Client: What is the target, and how does the starting design sit on it?

Consultant: The target is a LysR family transcriptional regulator from Nocardia, possibly just one domain of it. All structures and outcomes here come from a structural model, so they are plausible predictions that no experiment has checked.

Target sequence: MRPDPLSNTSEPLNLYRLAQFLEVAEQLSFTRAARRLHITQQALSTSVRRLEKELGVTLFERTTRRVALTEAGRTLRDGSRTLLLASREVTVRTQRAGALQPL

Starting minibinder: MSLEEIEEEIREVEDELRDVGLELAEFMEFAEEEIRENGPTPENMAYIEIQLNAFKAAYDELMAEYRALLAKRAQ

Co-folded model of the target and the binder:
């Protein structure tokens, strides 16, 4: 069963996979993104293809000379930026709250 | 598996093979520039080898899947 990309999904998006996608979206290069993430380029490419299959959309267009985002890819890039920022904000707020009760 | 399902899987593998080729070309341009700028070092040659081995493994796996799908379609 595959979630409908235009509706509420039955499975939440994995933040780790979104971060991998976002690195490619920022670099517009699988080579540079994989190097920054310290994984093989094929591992990164596989992760992105799985995300594309889960969402039922194409996120990147590839040619002999470049990688570019599709419309769906730009939508996910902007959403991933927001989700990852929110995750960091929750982390910081939790750490501040915990400073009153340190380990 | 229906013929339609087999044909769709063939198209998917062909797309993946095309992507591997395009991504390898990007990597080779990076590797060539790295060697041009910094010369070959044990570190960058090992990195390049790891990457090329991963590309070869991905290509071999996709080709094996492709040949199996073609055989299945012919039945």
């Amino acid at each position: 069963m595959r979630p409908d990309p235009l509706s509420n999904t039955s499975e939440p998006l994995n933040l780790y996979r979104l971060a991998q996608f976002l690195e490619v979206a920022e670099q517009l290069s699988f080579t540079r993104a994989a190097r920054r993430l310290h994984i093989t380029q094929q591992a990164l490419s596989t992760s992105v293809r799985r995300l594309e299959k889960e969402l039922g959309v194409t996120l990147f267009e590839r040619t002999t000379r470049r990688v570019a985002l599709t419309e769906a890819g730009r939508t996910l890039r902007d959403g991933s930026r927001t989700l990852l920022l929110a995750s960091r904000e929750v982390t910081v707020r939790t750490q501040r709250a915990g400073a009153l009760q340190p380990l | 598996m229906s013929l339609e399902e087999i044909e769709e899987e063939i198209r998917e593998v062909e797309d993946e093979l095309r992507d591997v080729g395009l991504e390898l070309a990007e990597f080779m341009e990076f590797a060539e520039e790295e060697i041009r700028e910094n010369g070959p070092t044990p570190e960058n040659m090992a990195y390049i080898e790891i990457q090329l081995n991963a590309f070869k493994a991905a290509y071999d796996e996709l080709m094996a899947e492709y040949r199996a799908l073609l055989a299945k379609r012919a039945q």

The binder uses two helices. On the first, Glu12, Asp19 and Glu23 form salt bridges with a basic patch made of the target's Lys53, Arg49 and Arg62. Further along, Leu22, Glu26 and Phe30 meet the target around Thr64, Ser29 and Arg35, respectively. On the second helix, Gln51, Ala54, Phe55 and Ala58 cover the target's Thr40, Gln41 and Gln42. Each step is compared with the parent, the best design so far, and its substitutions are kept only if it improves on that parent.

Client: Take E26R. The binder's Glu26 hydrogen-bonds to the target's Ser29 and rests against Thr31. What happens?

Consultant: A large predicted loss. The model cannot place this variant with confidence. Arginine reverses the charge near an arginine-rich surface and cannot accept hydrogen bonds as a carboxylate does, and either could be responsible.

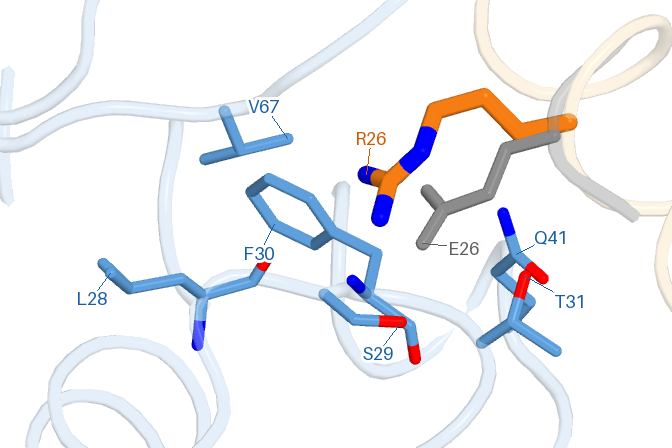
E26R overlaid on the parent's pose near target Ser29, Thr31 and Gln41, with the old side chain gray, the new one orange and target residues blue. Here and below, any dashes link polar atoms that lie close in one sampled model; the text follows the consensus of the predictions, so the two can differ.

Client: What about D19A/F27L/F30E? In the binder, Asp19 pairs with the target's Arg49 and Arg62, Phe27 grazes Thr31 and Gln41, and Phe30 lies against Thr31 and Arg35.

Consultant: The combination is predicted to be very harmful, and no reliable pose emerges. It removes a bridging charge and two aromatic rings at once, so the blame cannot be assigned.

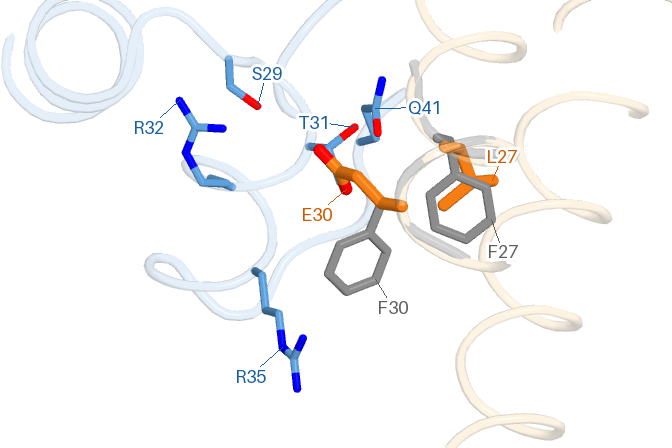
F30E and F27L overlaid on the parent's pose near target Thr31, Arg35 and Gln41.

Client: And Q51S? The binder's Gln51 leans on the target's Thr40 and hydrogen-bonds to the backbone of Gln41.

Consultant: Predicted affinity falls, and the binding position becomes uncertain. Serine is polar too, but probably too short to reach that backbone.

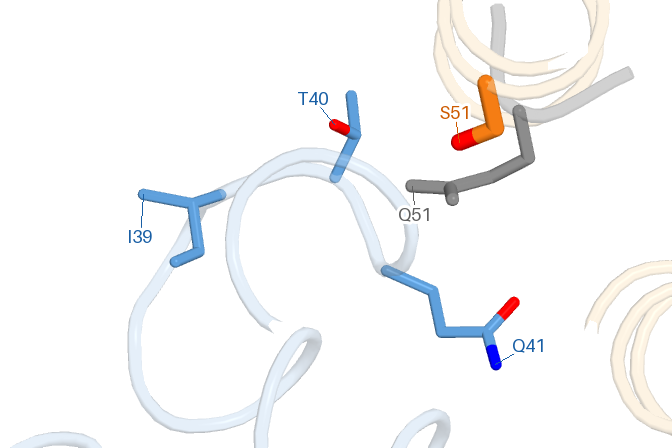
Q51S beside target Ile39, Thr40 and Gln41.

Client: Consider E23N. Glu23 forms a salt bridge with the target's Arg62 and hydrogen-bonds to Ser45, while its backbone bonds to Gln41.

Consultant: This is predicted to bind more tightly, and it becomes the parent. Asn23 keeps the bonds to Gln41 and Ser45, and hydrogen-bonds to Gln42 and Arg62 as well. The target's Arg62 trades its salt bridge with Asp19 for one with Glu26, which also gains contacts with the target's Phe30 and Gln41. A shorter side chain seems to fit this polar spot better.

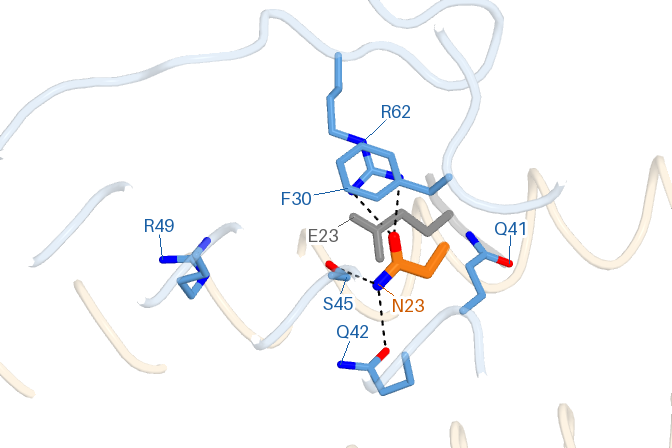
E23N among target Gln41, Gln42, Ser45 and Arg62.

Client: How does L22Y fare? The binder's Leu22 sits against the target's Arg62 and Thr64.

Consultant: It gives a predicted loss. Tyr22 touches both residues plus Thr63, and Asp19 regains Arg62. However, the links from Glu26 to Arg62 and from Asn23 to Gln42 disappear. The ring may disturb its neighbors more than its own contacts repay.

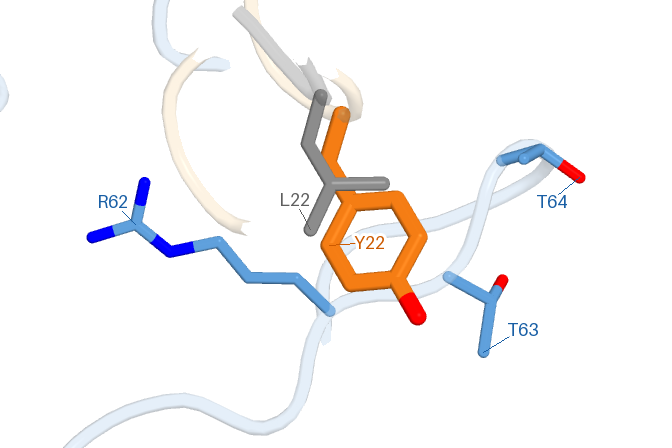
L22Y next to target Arg62, Thr63 and Thr64.

Client: And L22Q, replacing that same leucine?

Consultant: Predicted affinity drops sharply. Gln22 only brushes the target's Arg62 and Thr63, while Glu26 loses the target's Phe30 and Arg62. This position probably needs a nonpolar surface to lay against the arginine's carbon chain, and glutamine offers little.

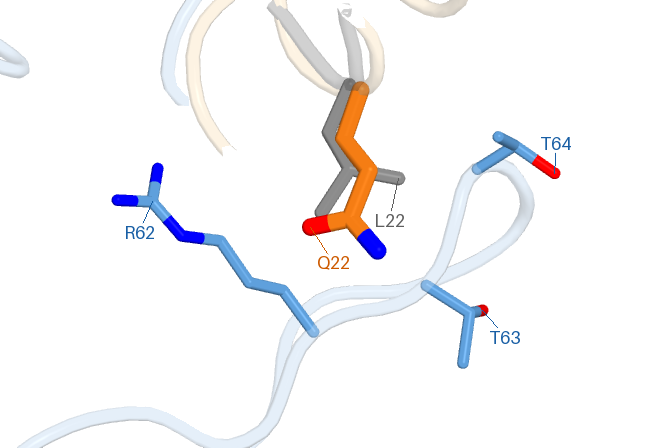
L22Q next to target Arg62, Thr63 and Thr64.

Client: What does V20A do? The binder's Val20 makes only glancing contact with the target's Gln42.

Consultant: It is predicted to bind much more weakly. Ala20 has no lasting contact with the target, but so small a change at the interface does not explain so large an effect. Valine might support the binder's own packing.

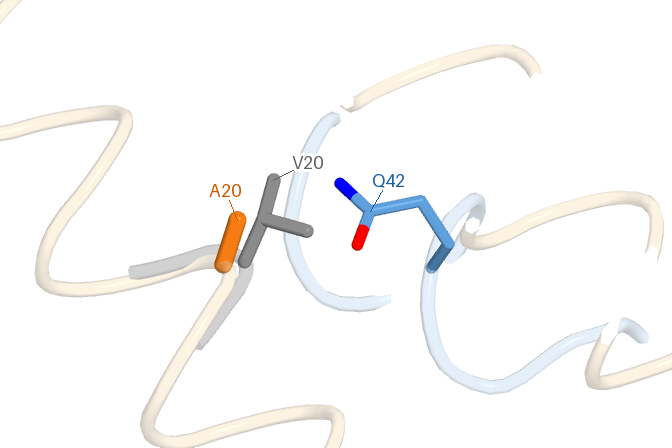
V20A near target Gln42.

Client: Now E26L. In this parent, Glu26 hydrogen-bonds to the target's Ser29, Gln41 and Phe30 backbone, touches Thr31 and pairs with Arg62.

Consultant: The predicted loss is severe, with no trustworthy pose. Leucine has similar bulk, but its side chain can form neither hydrogen bonds nor a salt bridge, which suggests that filling the space is not enough.

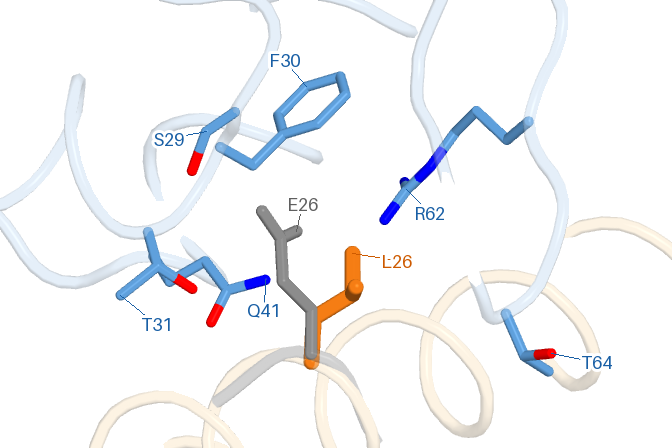
E26L overlaid on the parent's pose near target Ser29, Phe30, Gln41 and Arg62.

Client: What about E9M? The binder's Glu9 has no persistent contact with the target.

Consultant: It is predicted to be harmless, with no real benefit, so the parent stays. Met9 also stays clear of the target, which probably explains the indifference.

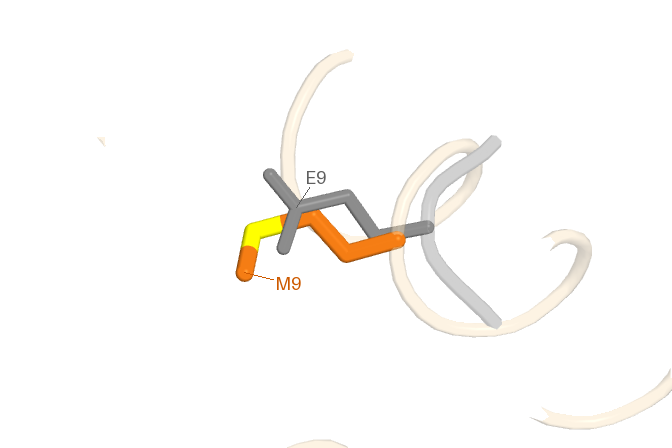
E9M, with no target residue close enough to be drawn.

Client: And E26I, at the glutamate bonded to the target's Ser29 and Gln41?

Consultant: Predicted affinity falls steeply, and the model settles on no convincing placement. Like leucine, isoleucine would leave those polar groups without their partner.

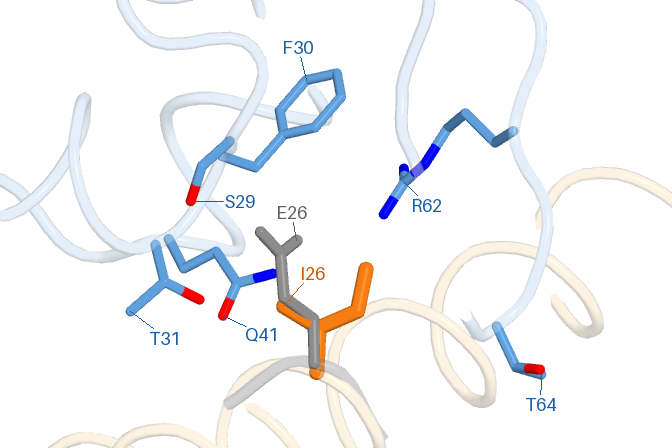
E26I overlaid on the parent's pose near target Ser29, Phe30, Gln41 and Arg62.

Client: Take D19S/E26D/Q51I. Asp19 pairs with the target's Arg49, Glu26 holds its network around Ser29, and Gln51 meets Thr40 and the Gln41 backbone.

Consultant: Together they bring a large predicted loss and an unresolved pose. Aspartate keeps the charge at 26 but shortens the reach, while the other two substitutions remove a charge and an amide. Any of them could matter, so this does not show how aspartate would do alone.

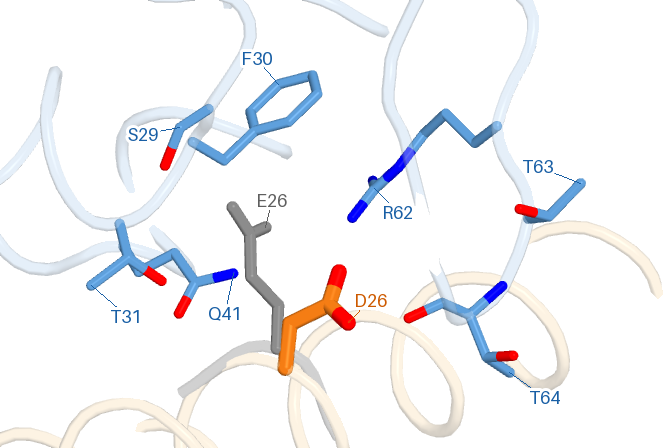
E26D overlaid on the parent's pose near target Ser29, Thr31, Gln41 and Arg62.

Client: How about F30Y? The binder's Phe30 rests on the target's Thr31 and Arg35.

Consultant: Predicted binding is essentially unchanged, and the parent keeps phenylalanine. Tyr30 preserves the packing and adds a hydrogen bond to Arg35. That bond may do little more than replace one to water.

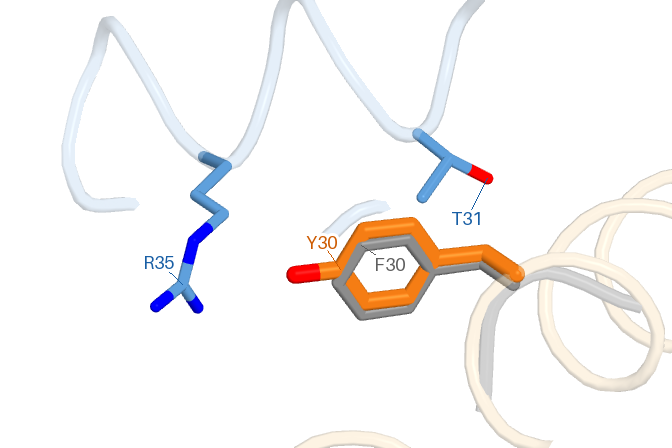
F30Y beside target Thr31 and Arg35.

Client: What happens with L22W/F30Y/Y47W? Leu22 touches the target's Arg62 and Thr64, the binder's Phe30 touches Thr31 and Arg35, and Tyr47 just grazes Arg35.

Consultant: The set is predicted to be helpful, and all three pass into the new parent. Trp22 spreads across the target's Arg62, Arg65, Arg66 and Val67, and hydrogen-bonds to the backbone of Thr63 and Thr64. Tyr30 bonds to Arg35 and extends its packing to Arg32, while Trp47 settles against Arg35. Asp19 also recovers its salt bridge with Arg62, though Asn23 loses its bond to Gln42.

Tryptophan offers a broad face and a ring NH, which may let it fit this loop in a way tyrosine and glutamine do not. Still, F30Y alone is neutral and neither tryptophan is tried alone, so the credit belongs to the set.

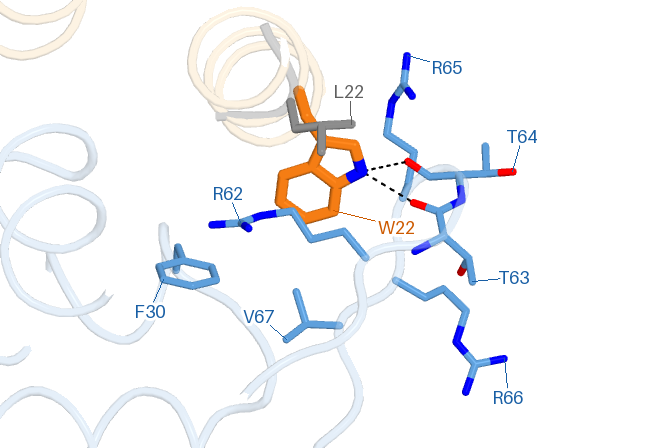
L22W beside the target stretch from Arg62 to Val67.

Client: And E26Y? Glu26 now hydrogen-bonds to the target's Ser29, Thr31 and Gln41, and to the backbone of the target's Phe30 and Thr31.

Consultant: This variant is predicted to bind far more weakly. Tyr26 lies against the target's Phe30 and Val67 but makes none of those bonds. The binder's Phe27 gains packing on Thr31 and Gln41, while Tyr30 loses its packing on Arg35. As with leucine and isoleucine, nonpolar contact seems a poor replacement for the carboxylate.

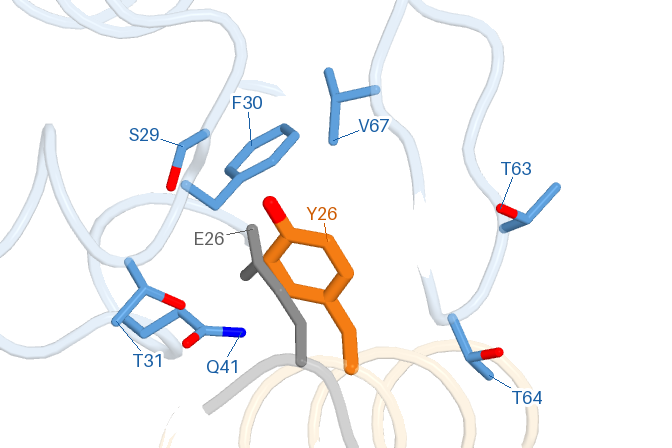
E26Y among target Ser29, Phe30, Thr31, Gln41 and Val67.

Client: Consider N23D. Asn23 hydrogen-bonds to the target's Ser45, and both packs against Gln41 and bonds to it through the binder's backbone.

Consultant: Predicted affinity rises, and Asp23 is carried forward. It hydrogen-bonds to Gln41 and Ser45 and forms a salt bridge with Arg62, although Glu26 gives up its bonds to Gln41 and the target backbone. Aspartate plausibly combines the short reach of asparagine with the charge of the original glutamate.

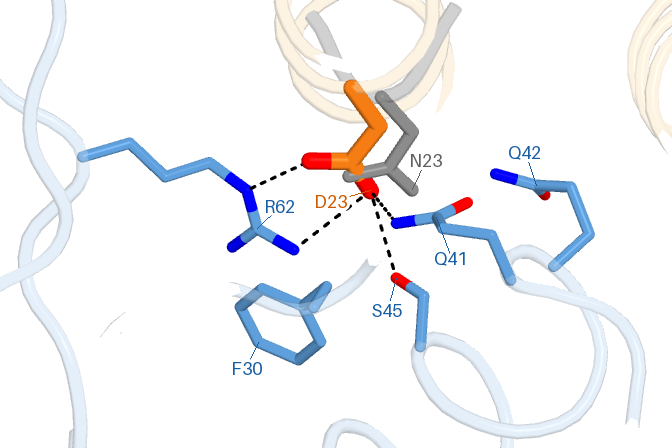
N23D among target Gln41, Gln42, Ser45 and Arg62.

Client: What about D19E? Asp19 bridges the target's Arg49 and Arg62.

Consultant: It is predicted to be harmful. Glu19 keeps both salt bridges but comes close to the target's Glu52, a like charge. Trp22 also shifts, losing Arg66, Val67 and its bond to the Thr63 backbone. The extra length probably costs through repulsion, that shift, or both.

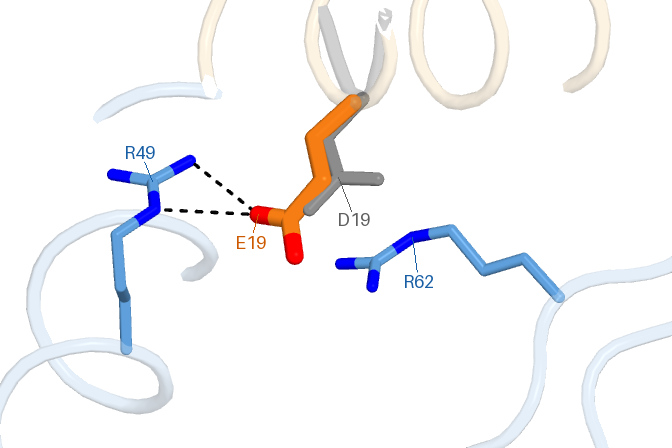
D19E with target Arg49 and Arg62.

Client: And F55S? On the second helix, Phe55 covers the target's Gln41 and Gln42.

Consultant: The result is a predicted loss. Ser55 hardly reaches either glutamine, and the small gains Glu26 makes at the target's Ser29 and Thr31 apparently cannot replace the ring's packing.

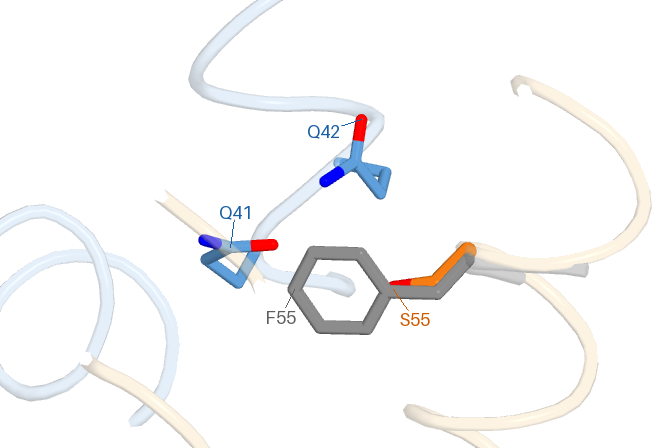
F55S beside target Gln41 and Gln42.

Client: What does F55R do in place of that ring?

Consultant: Predicted binding weakens greatly, and the pose is no longer dependable. Arginine is large, but it lacks the nonpolar ring and brings positive charge toward a basic target, which may be why it fares worse than serine.

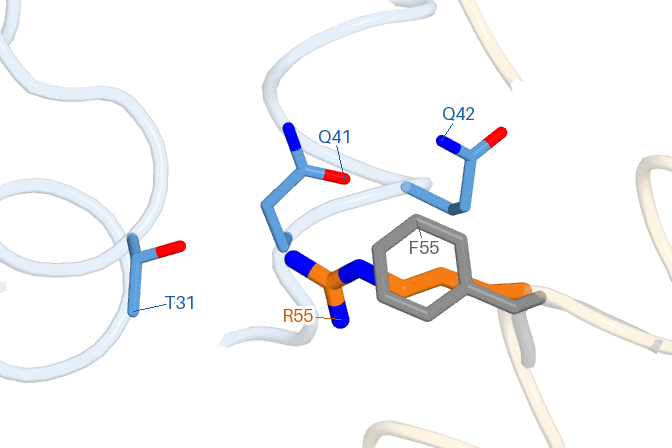
F55R overlaid on the parent's pose near target Thr31, Gln41 and Gln42.

Client: How does E29W fare? The binder's Glu29 forms a salt bridge with the target's Arg65.

Consultant: It is predicted to bind more weakly, so Glu29 stays. Trp29 finds no stable contact, and Trp22 slips off the target's Arg66 and Val67. The salt bridge may help hold that loop against the binder.

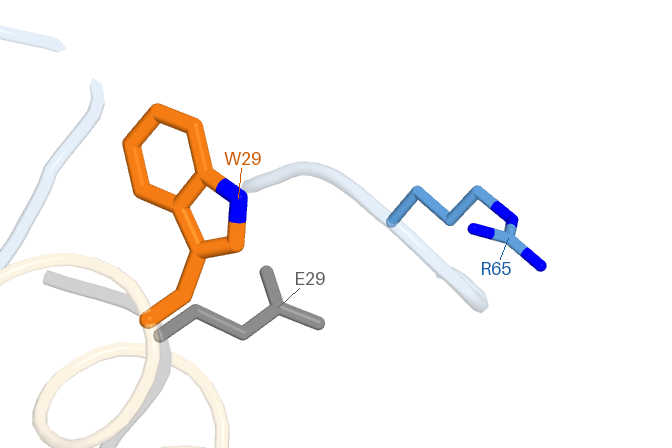
E29W near target Arg65.

Client: Which design comes out best overall?

Consultant: The one carrying L22W/E23D/F30Y/Y47W relative to the start. It is predicted to bind far more tightly than the starting design, and its interface is modelled with confidence.

Final sequence: MSLEEIEEEIREVEDELRDVGWDLAEFMEYAEEEIRENGPTPENMAWIEIQLNAFKAAYDELMAEYRALLAKRAQ

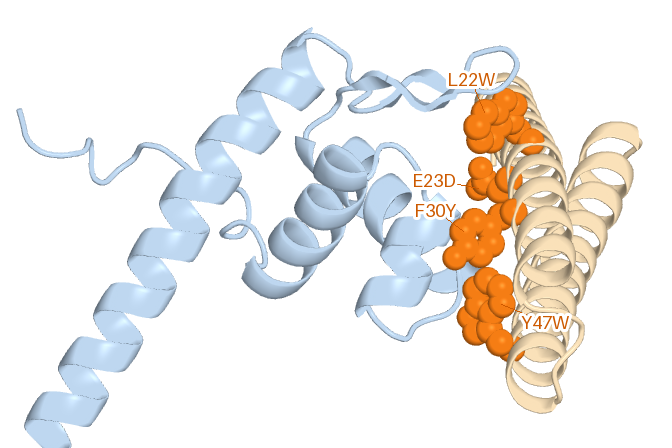
The final complex, with the target pale blue, the binder pale orange and side chains that differ from the start as orange spheres.

Client: So what does this target want from a binder?

Consultant: The predictions favor acidic side chains of the right length along the first helix. Aspartate suits position 19, between the target's Arg49 and Arg62, and position 23, beside Gln41, Ser45 and Arg62. Glutamate suits 26, facing Ser29 and Thr31, and 29, facing Arg65. The binder's Glu16 and Glu34 add salt bridges to Arg49 and Arg35, though neither is varied.

Around those charges, the predictions favor aromatic packing: Trp22 on the target's Arg62 to Val67 stretch with Tyr30 and Trp47 on Arg35, supported as a set, and Phe55 over Gln41 and Gln42. They also favor keeping Gln51 for its reach to the target backbone, and Val20 for less clear reasons.

They argue against arginine at 26 or 55, nonpolar or aromatic replacements for Glu26, glutamine or tyrosine at 22, tryptophan at 29, a longer acid at 19, and smaller side chains at 20, 51 or 55.